An aspartate on a helix of the acyl carrier protein from Rhodospirillales lay where the heavy and light chains of an antibody Fv met their target, in a site rich in acidic side chains.

Target sequence: MHTLKRLMNVFSTVLEIDDETTIKNLEYNTIPKWDSVGHMQLIAAIETEFDILMETEQIIDMNCFDMACSILGDHGIDNITRK

Starting Fv: VH: EVQLQQSGPELVKPGASVKMSCKASGYTITSYLMHWVKQKPGQGLEWIGYIDPKNGNTKYNEKFKGKATLTSDKSSSTAYMELSSLTSEDSAVYYCARPSGRRYWGQGTLVTVSA VL: DIVMTQSPATLSVTPGDRVSLSCRASQSIYSSFHWYRQKSHESPRLLIKYASILESGIPSRFSGSGSGSDFTLSINSVEPEDVGVYYCQNSLDGIMTFGSGTKLEIK

A model of the two together, with the target as the first chain:
């Protein structure tokens, strides 16, 4: 399964959003499900899905889907650019 | 405080090999990749590759396959790079770098290849 | 393969000038983009991470903008200490690719 789709599924599951276009344009704290509690749930789900541990600065910096993609790259998760 | 402390400068002859180290402190080495970067005097930065200390997996810039070998030792929190079959083109400063967050760099290891 | 193209190669300025450095990626790299400054005989120093986030301890005269494939580093009022070579860097997919650098000089 492509890395982009795996990450999209994590966002969809945790934030309870099915529409990929909505997820791609979403920002932290702009919907009720992505508040501070939802954020930590999203972080934990990403860490589990990709077997990584995010540092505090990454957790703070991850405010949108594109940032999550960039942070995964920093952990050596590849194939993000493939569709 | 995160630090990447690299081994000292090396003066080596053509055809020899050299192995340098990068000791990580202030974080868990298995949580992040370790990258290596080459910089020839007065020139730009060139990515060599990375090692994932968690599992030993590596990825190399194609230009450096067969030239560089990346390894690590979890118990000593140290990453290593070995350069083989040295030529004058290998004379450079070599950096280790951790991605993510503050994106830390070691101080560099100068390798001088001289007849 | 992602290519990072920096421009200009050299920028000669007077203290107080507002300057912009450009970097283009050959394909979208999202925000997996960083700016470094390297002074003579030093390791590269991170200025801007993830295209636009100012690193702690870096003066506020530095800023970054852009996303996708076109990125800009701005220095609002150049100071003499800003001399050095500026590198852009892509980190997408766990690799590092660098631009060729922009040398910033004081006239």
């Amino acid at each position: 399964m492509h890395t982009l789709k795996r990450l999209m599924n994590v966002f969809s599951t945790v934030l309870e959003i099915d529409d990929e276009t909505t997820i791609k344009n979403l920002e932290y704290n702009t919907i009720p499900k992505w508040d501070s509690v939802g954020h930590m749930q999203l972080i934990a789900a990403i860490e589990t899905e990709f077997d990584i541990l995010m540092e505090t600065e990454q957790i703070i910096d991850m405010n949108c889907f594109d940032m999550a993609c960039s942070i995964l790259g920093d952990h050596g998760i590849d194939n993000i650019t493939r569709k | 405080e995160v630090q990447l402390q690299q081994s000292g400068p090396e003066l080596v002859k053509p055809g020899a090999s050299v192995k340098m180290s990068c000791k990580a402190s202030g974080y868990t080495i298995t949580s992040y990749l370790m990258h290596w970067v080459k910089q020839k005097p007065g020139q730009g930065l060139e990515w060599i590759g990375y090692i994932d200390p968690k599992n030993g997996n590596t990825k190399y810039n194609e230009k450096f396959k067969g030239k560089a070998t990346l390894t690590s030792d979890k118990s000593s929190s140290t990453a290593y790079m070995e350069l083989s079959s040295l030529t004058s083109e290998d004379s450079a400063v070599y950096y280790c770098a951790r991605p993510s967050g503050r994106r830390y760099w070691g101080q560099g290891t100068l390798v001088t290849v001289s007849a | 393969d992602i290519v990072m193209t920096q421009s200009p190669a050299t920028l000669s300025v007077t203290p107080g000038d507002r300057v912009s450095l450009s970097c283009r990626a050959s394909q979208s790299i999202y925000s997996s983009f960083h700016w470094y400054r390297q002074k003579s005989h030093e390791s590269p120093r991170l200025l801007i991470k993830y295209a636009s986030i100012l690193e702690s301890g870096i003066p506020s005269r530095f800023s970054g903008s852009g996303s996708g494939s076109d990125f800009t580093l701005s220095i609002n009022s150049v100071e003499p200490e800003d001399v050095g070579v500026y590198y852009c860097q892509n980190s997408l997919d766990g690799i590092m690719t660098f631009g060729s650098g922009t040398k910033l000089e004081i006239k």

All structures and effects described here were predicted by a model, and none was checked by experiment. Residues are numbered sequentially along each chain, with H: and L: marking the antibody's heavy and light chains and no prefix marking the target.

At the start, that aspartate, D74, formed a salt bridge with H:R103 and a hydrogen bond with L:Y50. The heavy chain also reached E55, E57 and Q58, while light-chain loops covered S70, G73 and the loop from D78 to T81. Each mutant was made from, and compared with, the best design so far, called the template.

H:P99G, in CDR-H3, ranked lower than the starting design. The proline had rested against D74, and with glycine the complex could not be modelled with confidence. Exchanging the most constrained residue for the most flexible may have loosened the loop.

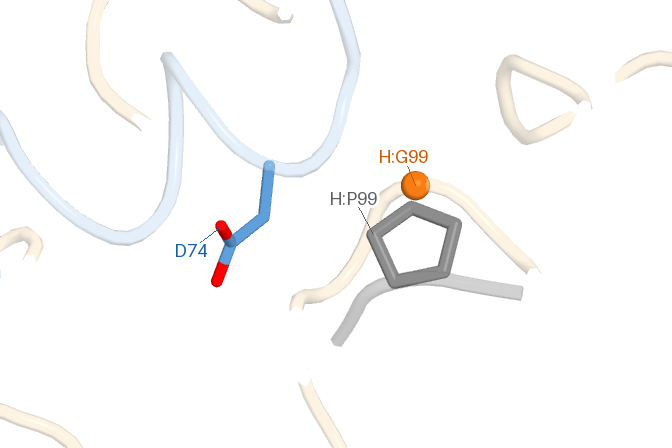
H:P99G beside D74, with the old side chain in gray, the new one in orange and target residues in blue. Only one of the repeated predictions is pictured each time, with dashes for its possible hydrogen bonds; the discussion ignores those that don't recur across predictions.

L:S32H, in CDR-L1, was predicted to diminish binding. The serine had fitted against S70, hydrogen-bonding through both backbone and side chain. No reliable pose emerged for histidine, whose ring was perhaps too large for that spot.

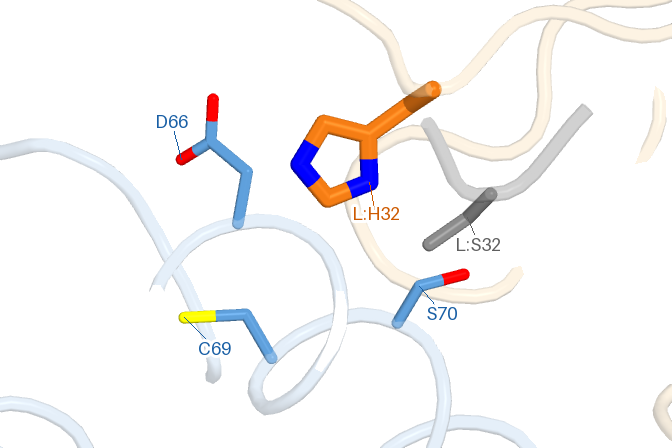
L:S32H with target residues D66, C69 and S70.

H:G101S, in CDR-H3, was predicted to bind far more tightly. Glycine had only grazed E55, E57 and Q58, whereas serine hydrogen-bonded to E55 through backbone and side chain and lay against E57. Elsewhere, H:K59 gained a salt bridge to D78, while some contacts with E55, G76 and D51 lapsed. A small hydrogen-bond donor probably suited this acidic patch. The mutant became the template.

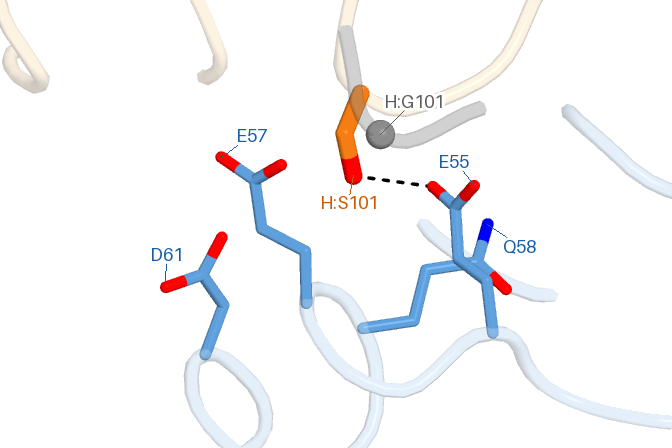
H:G101S among E55, E57, Q58 and D61.

L:L92W, in CDR-L3, ranked far below the new template. Tryptophan kept leucine's contacts with I80 and T81 and also reached C69, but L:Y30 lost its own contact with C69, L:S31 its backbone bond to S70, and L:D93 its packing against D78. The bulky indole seemed to displace its neighbours, at a cost that new heavy-chain contacts did not repay.

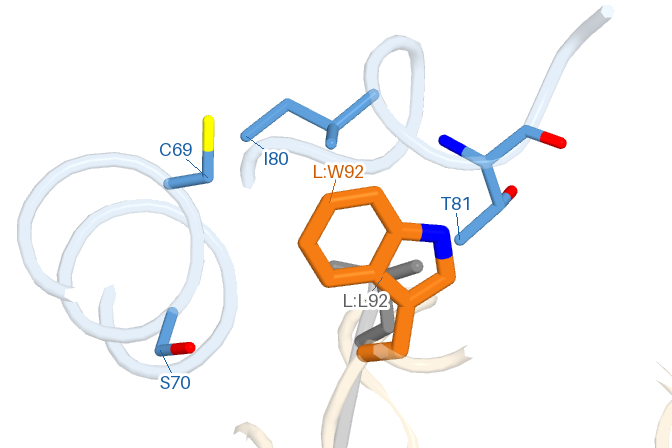
L:L92W with C69, S70, I80 and T81.

H:R103G, in CDR-H3, was predicted to bind much worse. It removed the side chain that had paired with D74, and the antibody could no longer be placed reliably. Loss of that salt bridge was a plausible cause.

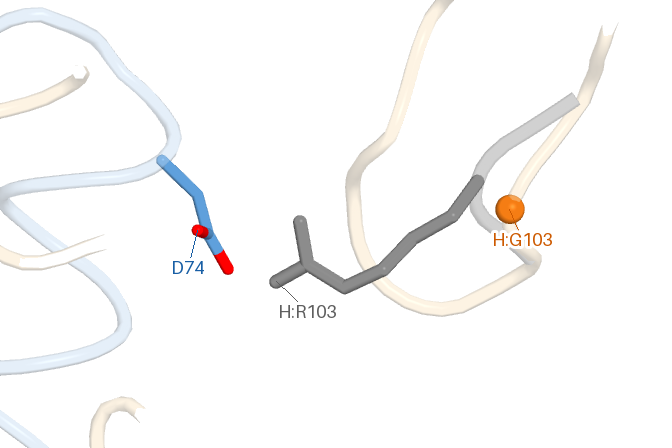
H:R103G next to D74.

L:S91G, in CDR-L3, left the ranking about the same, so the template was kept. Serine had merely brushed G73 and D74, and glycine brushed only G73. Hydrogen bonds to Q58 and S70 were lost elsewhere, possibly balanced by new contacts with E55 and I71.

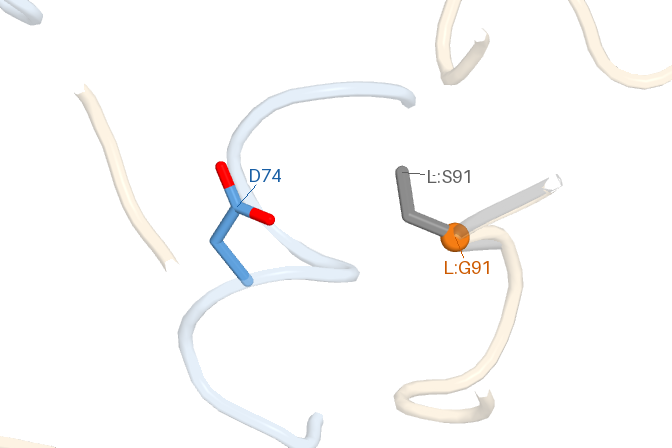
L:S91G near D74.

H:R102Y, in CDR-H3, was predicted to diminish binding sharply. In the template, this arginine formed a salt bridge with E57. Tyrosine instead lay against D74 and hydrogen-bonded to it, while H:R103 switched from D74 to E57 and H:S101 lost its backbone bond to E55. The neutral ring apparently disrupted the loop's pairing with the target's acids.

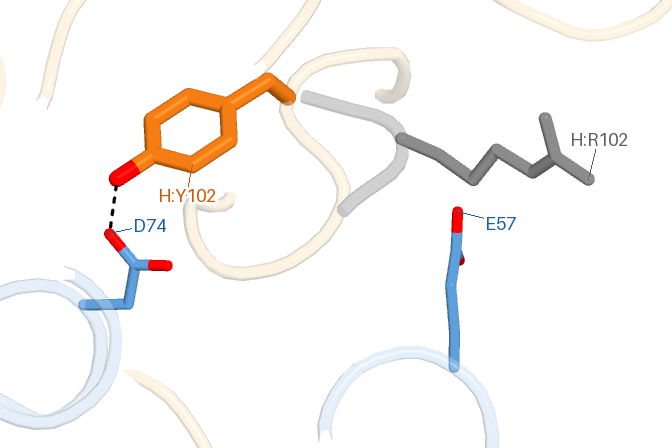
H:R102Y with E57 and D74.

H:P99R ranked far lower. Proline made only glancing contact with D74 in this template, whereas arginine formed a salt bridge to it and a hydrogen bond to the G73 backbone. However, the bonds from L:G94 to G73 and from H:S100 to Q58 disappeared. Even a complementary charge could evidently cost more than it brought when its partners were already engaged.

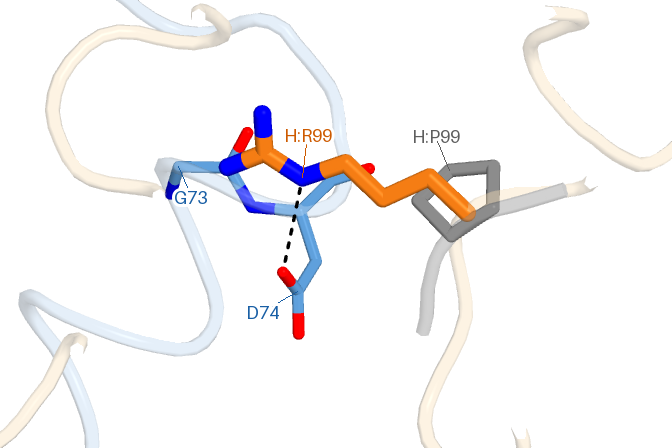
H:P99R beside G73 and D74.

H:S100K, in CDR-H3, was predicted to bind much more weakly. Serine's hydrogen bond to Q58 gave way to packing against E55 and H75 and a hydrogen bond to H75. The long lysine found no salt bridge, suggesting that a short polar side chain fitted here better than an extra charge.

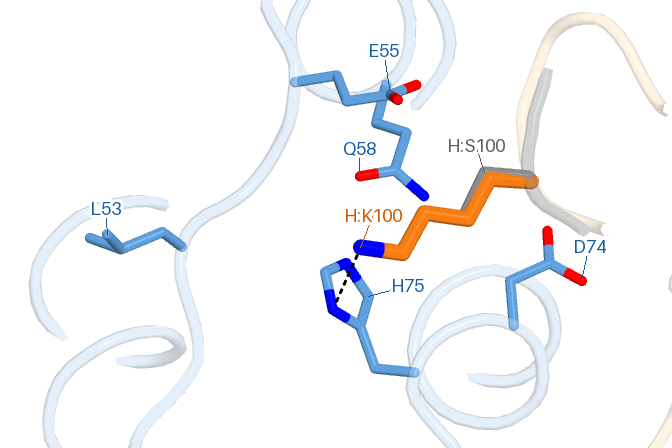
H:S100K among L53, E55, Q58, D74 and H75.

L:S32D also ranked far lower. Aspartate still hydrogen-bonded to S70 and gained a salt bridge with R82, but lost serine's backbone bond and close fit to S70. The antibody shifted on the target, and H:S101 let go of E55. Together with the histidine mutant, this suggested a need for a small, neutral residue.

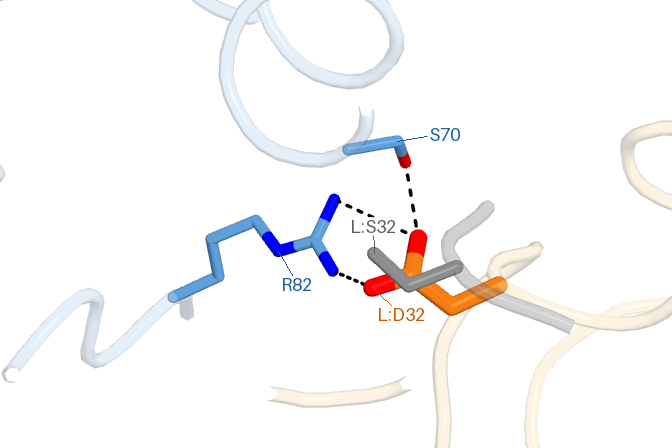
L:S32D with S70 and R82.

L:S31D, next door in CDR-L1, left predicted binding essentially unchanged and was not carried forward. Either residue bonded to S70 through its backbone, which probably explained the tolerance, although heavy-chain links to D78 and Q58 were lost.

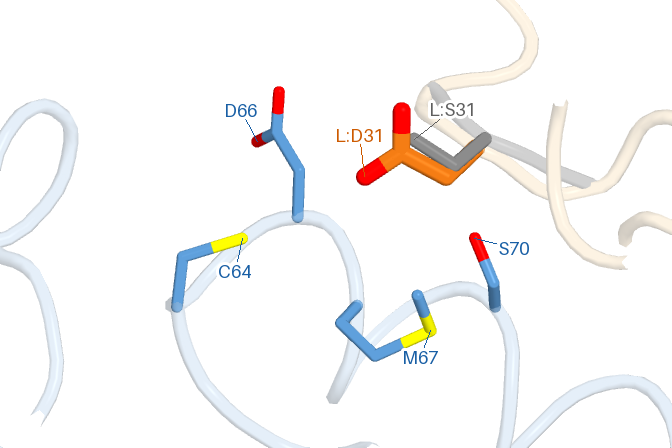
L:S31D near C64, D66, M67 and S70.

L:G94H, in CDR-L3, was predicted to bind far worse. Glycine had made a backbone-to-backbone hydrogen bond with G73, and the mutant gave no trustworthy pose. Such a close approach of main chains likely left no room for a ring.

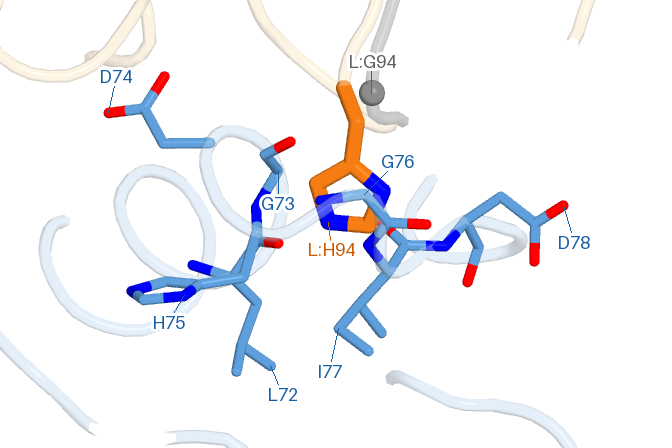
L:G94H laid onto the template's pose, with target residues L72 through D78.

L:S91P ranked far below the template. Like serine, proline scarcely touched G73 and D74, but the nearby bond between L:G94 and G73 was lost. Since glycine had been tolerated here, proline's constraint on the backbone was a likelier cause than the missing hydroxyl.

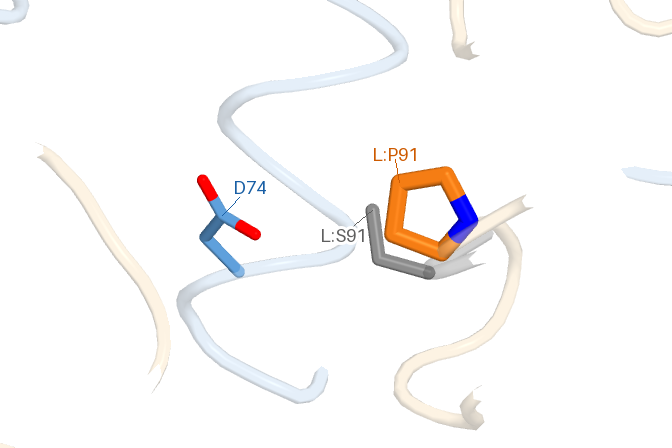
L:S91P near D74.

H:L33Q, in CDR-H1, was predicted to diminish binding greatly. Leucine had leaned on H75, and with glutamine the model settled on no confident arrangement. A polar amide may have been a poor replacement for a nonpolar surface against that histidine.

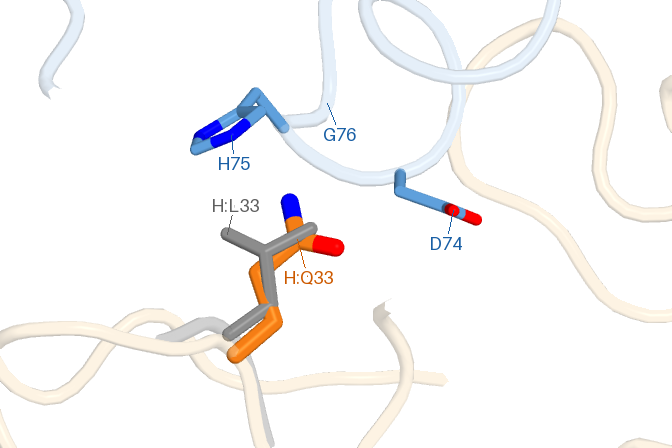
H:L33Q with D74, H75 and G76.

H:P99L was predicted to bind far more weakly. Leucine touched D74 as lightly as proline had, but H:S100 traded Q58 for E55 and H:S101 lost its backbone bond to E55. With glycine, arginine and leucine all ranking lower, proline's role appeared to be shaping CDR-H3.

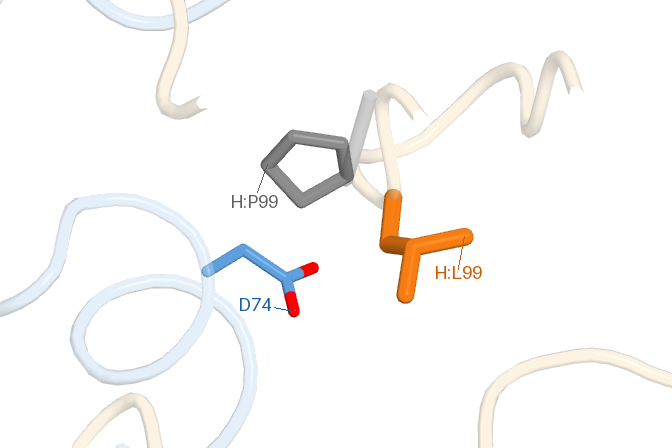
H:P99L beside D74.

H:R103K ranked much lower. Lysine preserved the salt bridge to D74, and other residues even gained contacts, so the contacts did not explain the result. Arginine's flat guanidinium group may have offered a geometry that lysine could not match.

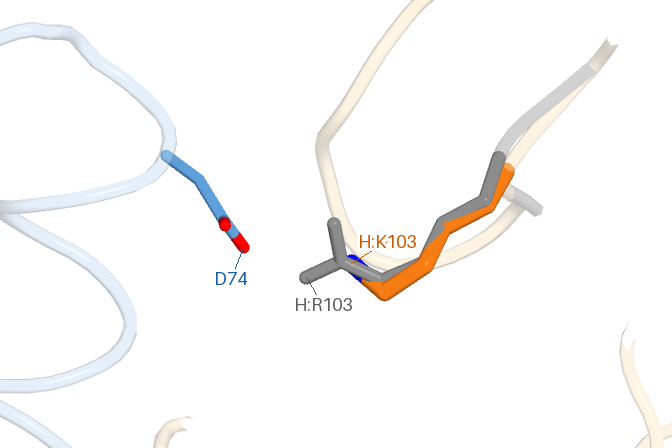
H:R103K next to D74.

H:S101A was predicted to bind worse. Alanine retained the backbone bond to E55 and the packing against E57, but lacked the hydroxyl that had bonded to E55. This supported a contribution from serine's side-chain hydrogen bond.

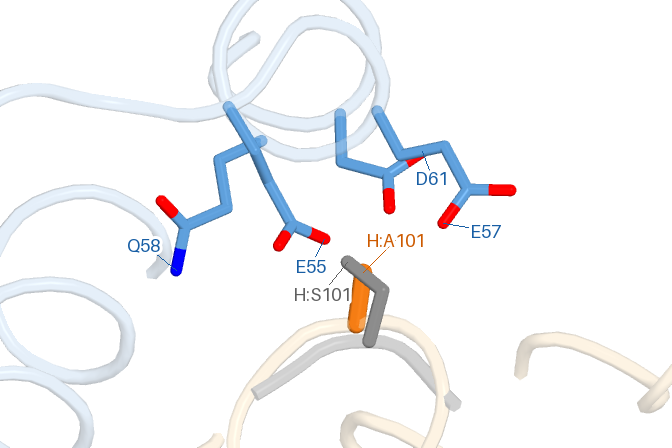
H:S101A among E55, E57, Q58 and D61.

L:Y30I, in CDR-L1, was predicted to boost binding. Isoleucine covered D66 and C69, as tyrosine had. Elsewhere, H:Y32 regained its packing against E55, H:R98 its salt bridge to E55 and H:K54 its bond to the D51 backbone, while L:D93 lost a bond to T81. The smaller side chain may have let the whole Fv settle better, and this mutant became the template.

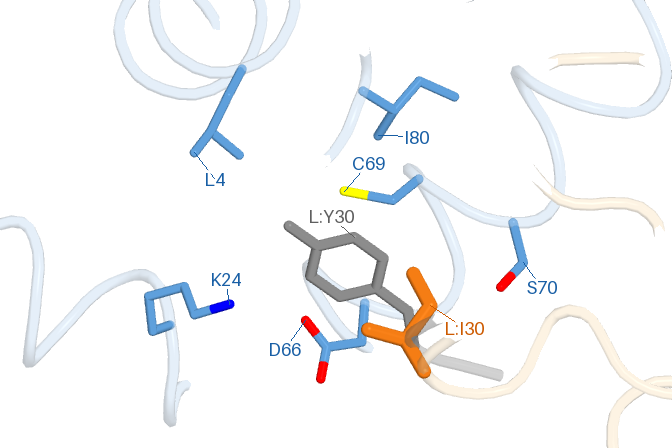
L:Y30I with L4, K24, D66, C69, S70 and I80.

The best design overall was H:G101S + L:Y30I. It ranked far higher than the start, and its interface was predicted with moderate confidence.

Final Fv: VH: EVQLQQSGPELVKPGASVKMSCKASGYTITSYLMHWVKQKPGQGLEWIGYIDPKNGNTKYNEKFKGKATLTSDKSSSTAYMELSSLTSEDSAVYYCARPSSRRYWGQGTLVTVSA VL: DIVMTQSPATLSVTPGDRVSLSCRASQSIISSFHWYRQKSHESPRLLIKYASILESGIPSRFSGSGSGSDFTLSINSVEPEDVGVYYCQNSLDGIMTFGSGTKLEIK

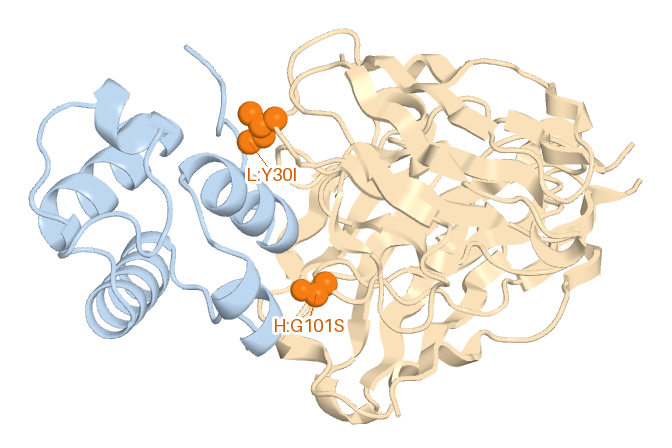
The final complex, with the target in pale blue, the binder in pale orange and the side chains of H:G101S + L:Y30I as orange spheres.

Against this target, the predictions favored a CDR-H3 that met the acidic surface with well-placed donors: arginine at H:103 for D74, serine at H:101 for E55, serine at H:100 for Q58, and arginine over tyrosine at H:102, with H:P99 probably holding the loop in shape. They favored small residues where the light chain came close, L:S32 at S70 and L:G94 at G73. Medium-sized aliphatic side chains suited the packing positions, with H:L33 on H75, L:I30 on D66 and C69, and L:L92 on T81.

Aspartate at L:31 and glycine at L:91 were tolerated. The predictions disfavored rings at L:32, L:92 and L:94, proline at L:91, a polar amide at H:33 and even the conservative lysine at H:103. They also disfavored new charges at H:99, H:100 and L:32, where each fresh contact came at the expense of existing hydrogen bonds.